# A nanobody interface with L-ectoine synthase

A lone tryptophan, set in a strand among charged residues and loops, distinguished the site on the target, L-ectoine synthase from Planctomycetota. All structures and outcomes here were computed, and no affinity was measured.

Target sequence: MPTATRGYLVRRAADAPTVPCPCGDSTRILTAADGAPLSLHVTSIRDAVRHYHRETTEVYYILSGTGKMELNGDWVDVEAGTVLWVEPGTRHRLVSKTGVTTVVVALPAFNPEDEFFD

Starting nanobody: QVQLQESGGGLVQPGGSLRLSCAASGFTFSDFSMYWVRQAPEKGLEWVSVIRDDGTRKYYADSVKGRFTVSRDNAKNTLYLQMNSLKPEDAAQYYCAKEVDEDDPFLKDVRGQGTQVTVSS

Predicted complex (target, then binder):
């Protein structure tokens, strides 16, 4: 059982499920199922389909690799230590030939029904 | 020059099947993920499917999951979409698209001219 009655939760990425997604592989360490107000995934990305959210804010923190992030038609280089703050409505995708590993925090927690394409 | 050419569209009855092909040239096909997107009249583009460069990972929009299968033949530089159990809402112009090349100074989206799929009602 989770340790929520202690006022905290400790979970290691190695013990969290990794699931395939359109962007790559996502290790889902903290999720809505935990009752958390946000989610935290570690995601390995080679190429993501451009999309946006209507309700969700995302923060990316690049752990390793290099690539380019499209943000509403603008492209920025990313590398380890880069933070990207993505508000609802912002069309975005990350591309990388060699792969990027990033923390992705979603507030509120990741909801697959809050993902739109155009 | 990067070129993508779709084929295999046509008229089919509901419940029928079609297989789309996309011939690719002008780039190292096996280095890039490939996509299928579609556009119905007066609608925006809808993502349909993606297949990674080595063909081992495939993803589908919820609207087509279980009915469509994406595949690629890297030796023939060809992308495929097998469409089964077609519905009237699948009628659209279908395009194949290439993963954006981060080394391209213009970072261009590349897609073909498209192939029309029509499902008789």
């Amino acid at each position: 059982m989770p340790t929520a009655t202690r006022g905290y939760l400790v979970r290691r990425a190695a013990d969290a499920p990794t699931v395939p997604c359109p962007c790559g592989d996502s290790t889902r360490i903290l999720t809505a199922a935990d009752g958390a107000p946000l989610s935290l995934h570690v995601t390995s990305i080679r190429d993501a389909v451009r999309h946006y959210h209507r309700e969700t804010t995302e923060v990316y923190y690049i752990l390793s690799g290099t690539g380019k992030m499209e943000l509403n038609g603008d492209w920025v280089d990313v590398e380890a230590g880069t933070v990207l703050w993505v508000e609802p409505g912002t069309r975005h995708r990350l591309v990388s030939k060699t792969g990027v590993t990033t923390v992705v925090v979603a507030l509120p927690a990741f909801n697959p029904e809050d993902e739109f394409f155009d | 020059q990067v070129q993508l050419q779709e084929s295999g569209g046509g008229l089919v009855q509901p419940g029928g099947s079609l297989r789309l092909s996309c011939a690719a040239s002008g780039f190292t096909f096996s280095d890039f993920s490939m996509y299928w997107v579609r556009q119905a009249p007066e609608k925006g583009l809808e993502w349909v499917s993606v297949i990674r460069d080595d063909g081992t990972r495939k993803y589908y929009a919820d609207s087509v999951k279980g009915r469509f299968t994406v595949s690629r033949d890297n030796a023939k530089n060809t992308l495929y979409l097998q469409m089964n159990s077609l519905k009237p809402e699948d009628a659209a112009q279908y395009y194949c698209a290439k993963e954006v090349d981060e080394d391209d100074p213009f970072l261009k989206d590349v897609r073909g001219q498209g192939t029309q799929v029509t499902v008789s009602s």

Numbering runs sequentially along each chain, without an antibody scheme, and residues belong to the nanobody unless assigned to the target. Each step began from the working design, the best found up to that point.

## CDR3 and its neighbouring loops

Step 1 made V100M in CDR3, where Val100 rested against target Trp75. According to the model, the mutation likely diminished binding, and it was dropped. The variant could not be placed reliably, perhaps because a long, flexible side chain fitted poorly beside the indole ring.

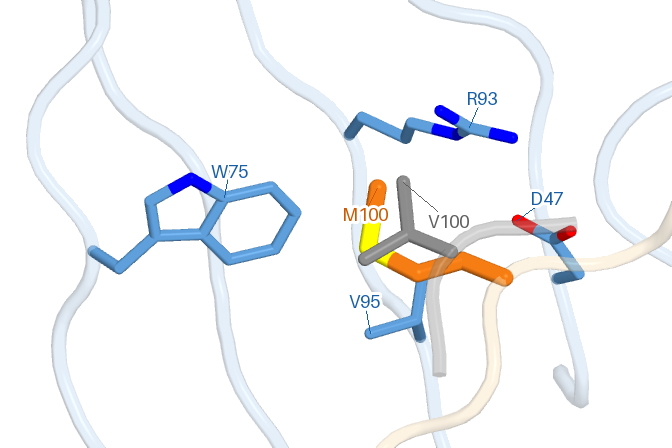
V100M near target Asp47, Trp75, Arg93 and Val95, with the old side chain gray, the new one orange and target residues blue. These views use one predicted model apiece and draw its polar contacts as dashes; the text counts only contacts that most of the models share.

Step 2 combined Y35V, R52F and V100Q. Tyr35 in CDR1 had hydrogen-bonded to target Asp47 and touched target Val49, Arg52 in CDR2 had bonded to the target Cys23 backbone, and Val100 had met target Trp75. The predicted verdict was strongly destabilizing for binding, and the set was discarded. No dependable complex emerged. Lost hydrogen bonds may have contributed, but no single mutation could be blamed.

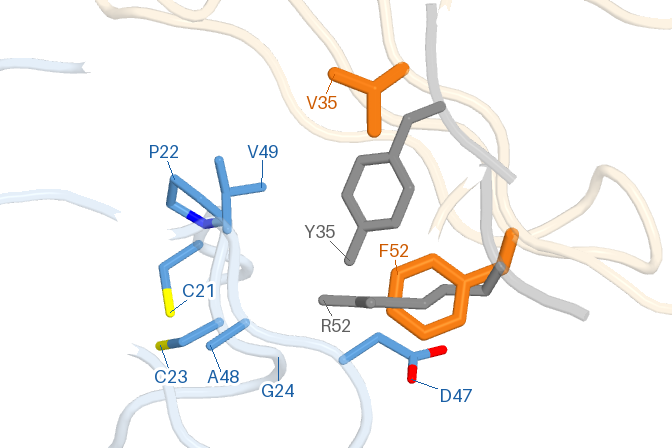
R52F and Y35V near target Cys23, Asp47 and Val49.

Step 3 introduced T56I in CDR2 with P105E and F106E in CDR3, all at positions without lasting target contact. Predicted binding was preserved, and the working design stood. Leu107 gained a backbone hydrogen bond to target Trp75, but the new side chains remained unengaged.

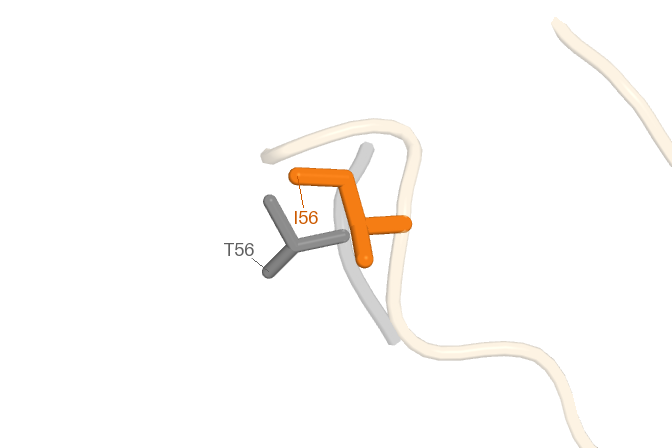
T56I, with no target residue close enough to draw.

Step 4 brought R52M, E99Q and E102D. Arg52 had bonded to the target Cys23 backbone. In CDR3, Glu99 had pressed against the like-charged target Asp47, while Glu102 had touched target Lys68 and bonded to the target Lys97 backbone. The set was predicted to help binding and entered the working design.

Met52 lay against target Pro22, and Gln99 hydrogen-bonded to the target's Arg93 and the backbone of its Asp47 and Ala48. Asp102 kept the backbone bond and nestled among target Gly67, Lys68, Val95 and Ser96. Tyr35 lost its contacts as Ser33, Trp47 and Val50 gained new ones. Relief of charge repulsion at position 99 was a plausible contributor, though this step did not isolate it.

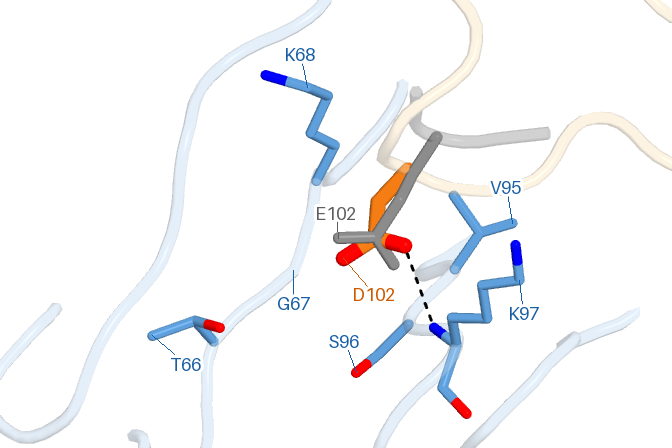
E102D among target Gly67, Lys68, Val95, Ser96 and Lys97.

Step 5 joined R57S, V100I and D102E. Arg57 in CDR2 had contacted target Pro20 and Gly24 and formed a salt bridge with target Asp25. Val100 had adjoined target Trp75, and Asp102 the patch around target Ser96. The model suggested diminished binding, so none was kept. The nanobody shifted, restoring the Tyr35 contacts at the expense of those recently gained by Ser33, Trp47 and Val50. Ser57 disengaged, Ile100 additionally reached target Arg93, and Glu102 lost target Gly67 and Val95. Their effects could not be separated.

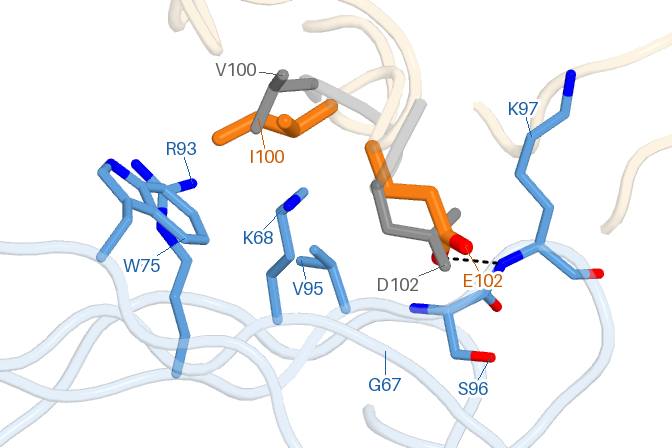
D102E and V100I near target Lys68, Trp75, Arg93 and Lys97.

Step 6 made V100P at the contact with target Trp75. The change was computed to stabilize binding and was carried forward. Pro100 kept that contact, while Ser33 and Gln99 gave up some of theirs, so contacts did not explain the gain. Proline restricts backbone motion and may have held CDR3 in a suitable shape.

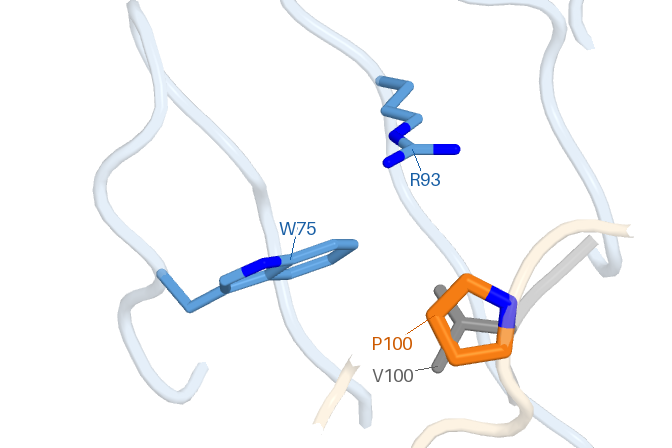
V100P beside target Trp75 and Arg93.

## The CDR2 and CDR1 flanks

Step 7 tested R57S alone. Arg57 by then lay along target Pro20 and Cys21, bonding to the backbone of target Cys21 and Gly24. The mutant's modelled binding was about the same, and it was not adopted. Ser57 only grazed target Pro20, and Leu107 lost its backbone bond to target Trp75. The arginine's contacts apparently added little.

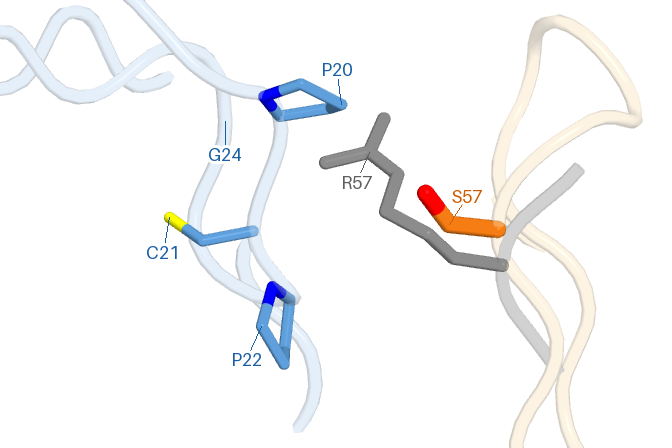
R57S near target Pro20, Cys21, Pro22 and Gly24.

Step 8 turned to F32K in CDR1, where Phe32 leaned on target Asp47. It helped predicted binding and joined the working design. Lys32 kept the contact and added a salt bridge, while Asp101 came to rest on target Lys97. A positive amine probably suited the carboxylate better than an aromatic ring had.

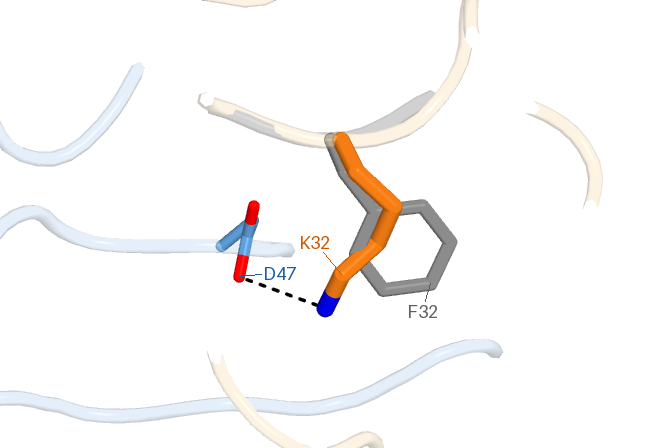
F32K beside target Asp47.

## The far end of CDR3 and the periphery

Step 9 made D109I, replacing a CDR3 aspartate that formed a salt bridge with target Arg93. By the model's account, binding likely fell sharply, and Asp109 stayed. No reliable placement was found. Isoleucine cannot pair with arginine's charge, suggesting that this bridge was an anchor.

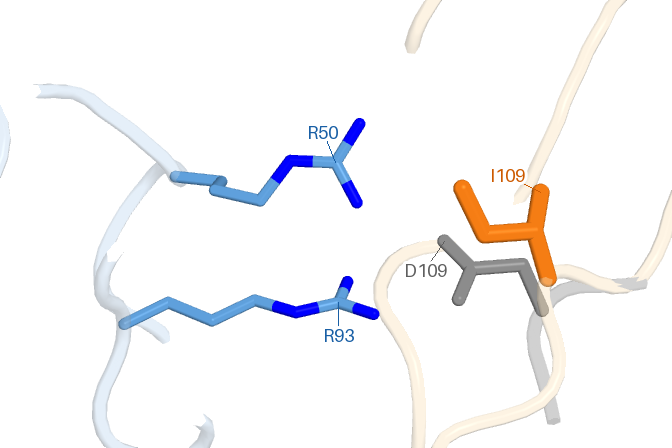
D109I, laid onto the earlier design's pose, near target Arg50 and Arg93.

Step 10 applied F106E alone, at a position with no persistent target contact. The computed verdict was neutral, and Phe106 remained. Gln99 gained packing against target Asp47 and Val95, but Glu106 found no partner, which probably explained the tolerance.

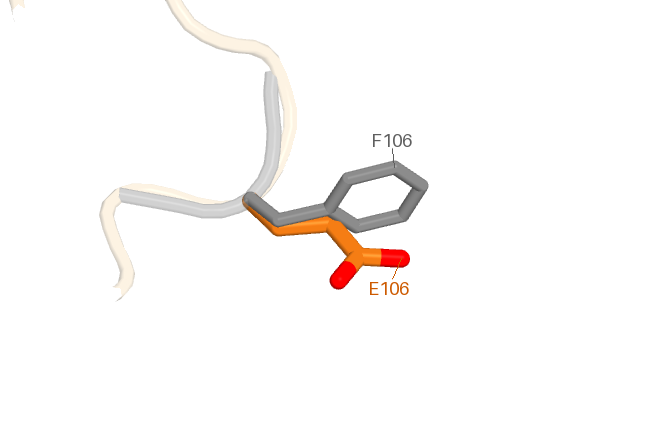
F106E, with no target residue near enough to show.

Step 11 made T56I alone, also away from regular contact with the target. Predicted binding was preserved, and the working design was unchanged. Ile56 stayed clear as well, so its added hydrophobic surface presumably had nothing to cover.

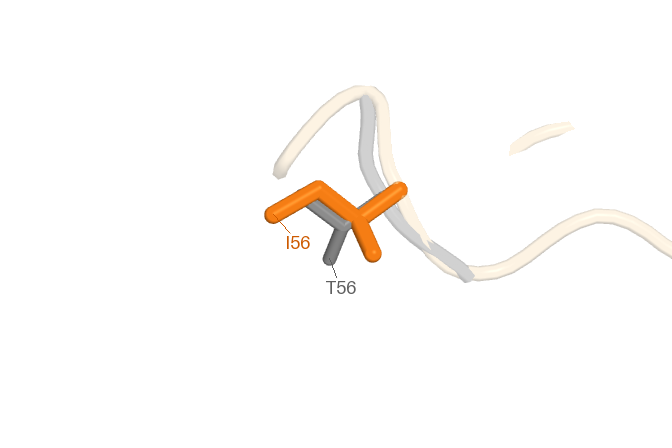
T56I, with no target residue within drawing range.

## Contacts along the target's loops

Step 12 restored starting residues through Q99E, P100V and D102E. Gln99 had hydrogen-bonded to target Asp47, Ala48 and Arg93, Pro100 had touched target Trp75, and Asp102 had sat between target Gly67 and Lys97. The reversal badly hurt predicted binding and was rejected. The model settled on no clear complex, consistent with these CDR3 residues mattering as a group.

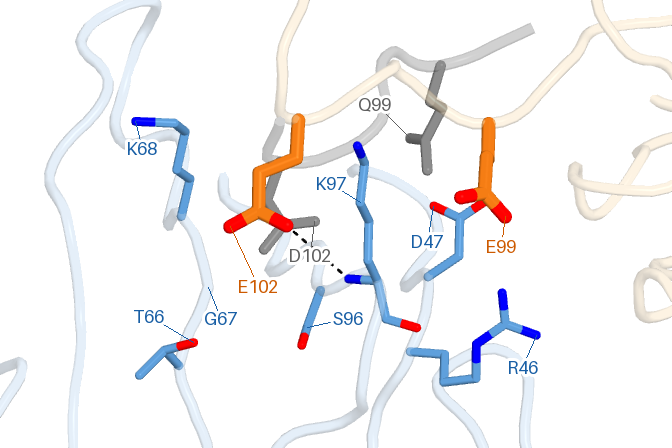
D102E and Q99E near target Arg46, Asp47, Lys68 and Lys97.

Step 13 made S33W in CDR1, where the Ser33 backbone hydrogen-bonded to target Asp47. The model indicated greatly diminished binding, and serine was retained. The variant's position was uncertain. A bulky indole may not have fitted where the main chain approached the target so closely.

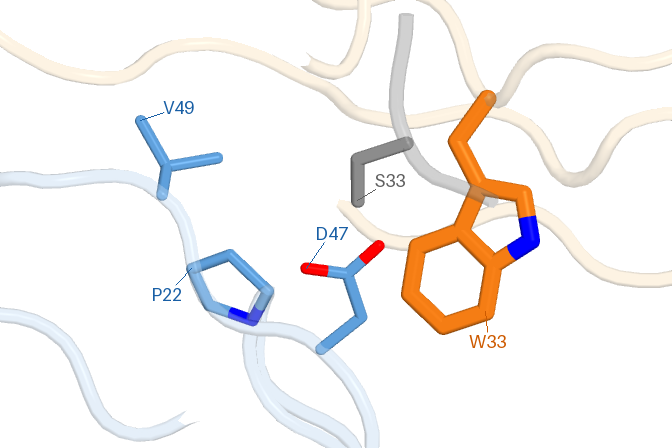
S33W near target Pro22, Asp47 and Val49.

Step 14 introduced D102Y. Asp102 had fitted against target Gly67, Lys68, Val95 and Ser96 and bonded to the target Lys97 backbone. The prediction classed the change as destabilizing for binding, and it was dropped. Tyr102 covered the same patch without the hydrogen bond, and Asp101 lost its packing on target Lys97. Extra bulk apparently could not replace a short, well-placed acceptor.

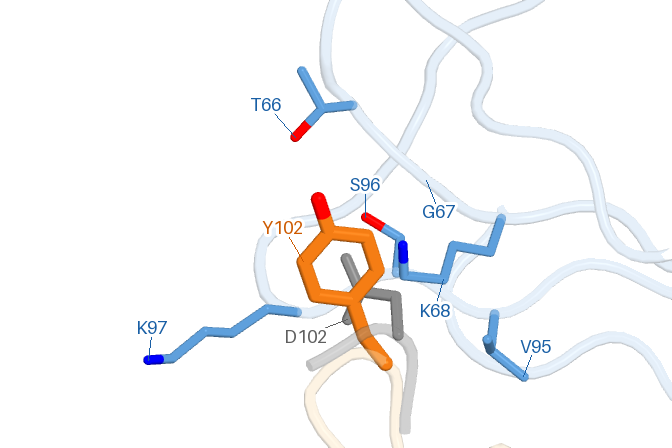
D102Y among target Gly67, Lys68, Val95, Ser96 and Lys97.

Step 15 isolated Q99E, altering the amide that bonded to target Asp47, Ala48 and Arg93. The mutant's predicted binding was much diminished, so Gln99 stayed. No trustworthy arrangement resulted. Glutamate has nearly the same shape, but its side chain is negative and cannot donate a hydrogen bond, which pointed to a mismatch with target Asp47.

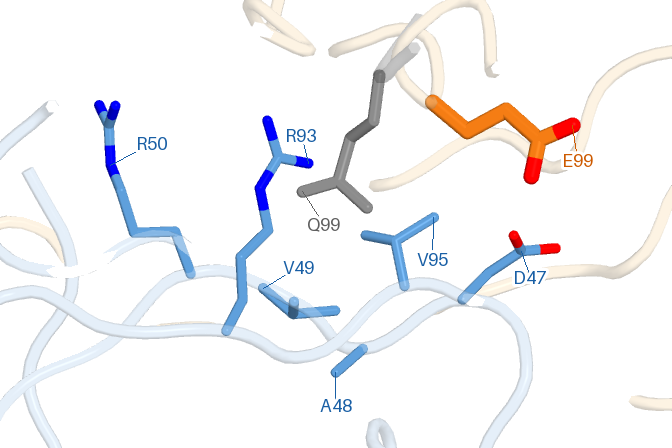
Q99E near target Asp47, Ala48, Arg93 and Val95.

Step 16 concerned K32E, at the lysine salt-bridged to target Asp47. It hurt modelled binding and was not kept. Glu32 placed a negative charge beside that aspartate, probably turning attraction into repulsion.

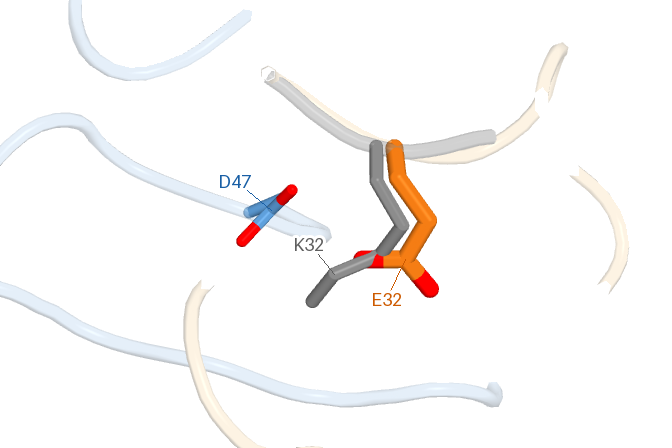
K32E beside target Asp47.

Step 17 made Y59I in CDR2, where Tyr59 lay against target Pro22 and Phe117. Judging from the model, it likely had no appreciable effect on binding, and Tyr59 remained. Ile59 touched the same residues, suggesting that nonpolar contact sufficed without the ring or hydroxyl.

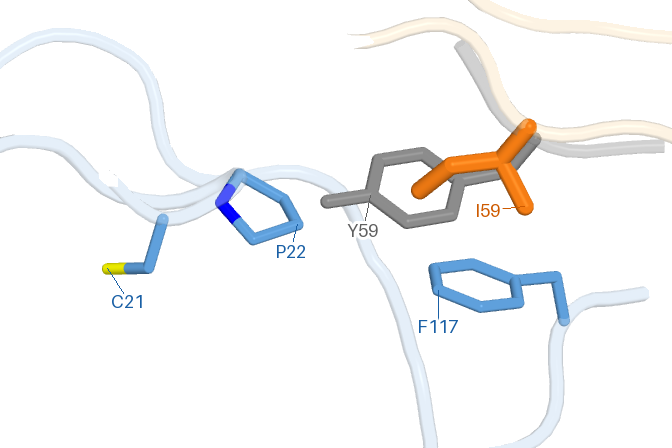
Y59I near target Cys21, Pro22 and Phe117.

## The whole interface

The best design was the one reached in step 8, carrying F32K, R52M, E99Q, V100P and E102D. It was predicted to bind far better than the start, and its interface was modelled with confidence.

Final nanobody: QVQLQESGGGLVQPGGSLRLSCAASGFTFSDKSMYWVRQAPEKGLEWVSVIMDDGTRKYYADSVKGRFTVSRDNAKNTLYLQMNSLKPEDAAQYYCAKQPDDDDPFLKDVRGQGTQVTVSS

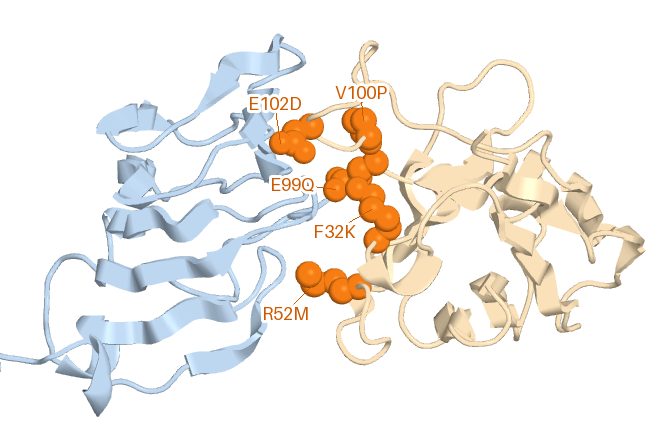
The final complex, with the target pale blue, the nanobody pale orange and side chains that differ from the start as orange spheres.

The predictions favored complementary chemistry around target Asp47 and Arg93: a positive side chain at 32, a small one at 33, a neutral amide at 99 and a carboxylate at 109. They also favored compact, rigid proline at 100 against target Trp75, and a short hydrogen-bond acceptor at 102 for the target Lys97 backbone. Trp47, Val50, Met52, Asp101 and Leu107 supplied packing and Asp103 a salt bridge, though none was tested alone. Positions 56, 57, 59 and 106 tolerated the single mutations tried. The predictions disfavored acids at 32 or 99, large aromatics at 33 or 102, a long flexible chain at 100, and a hydrophobic replacement for Asp109.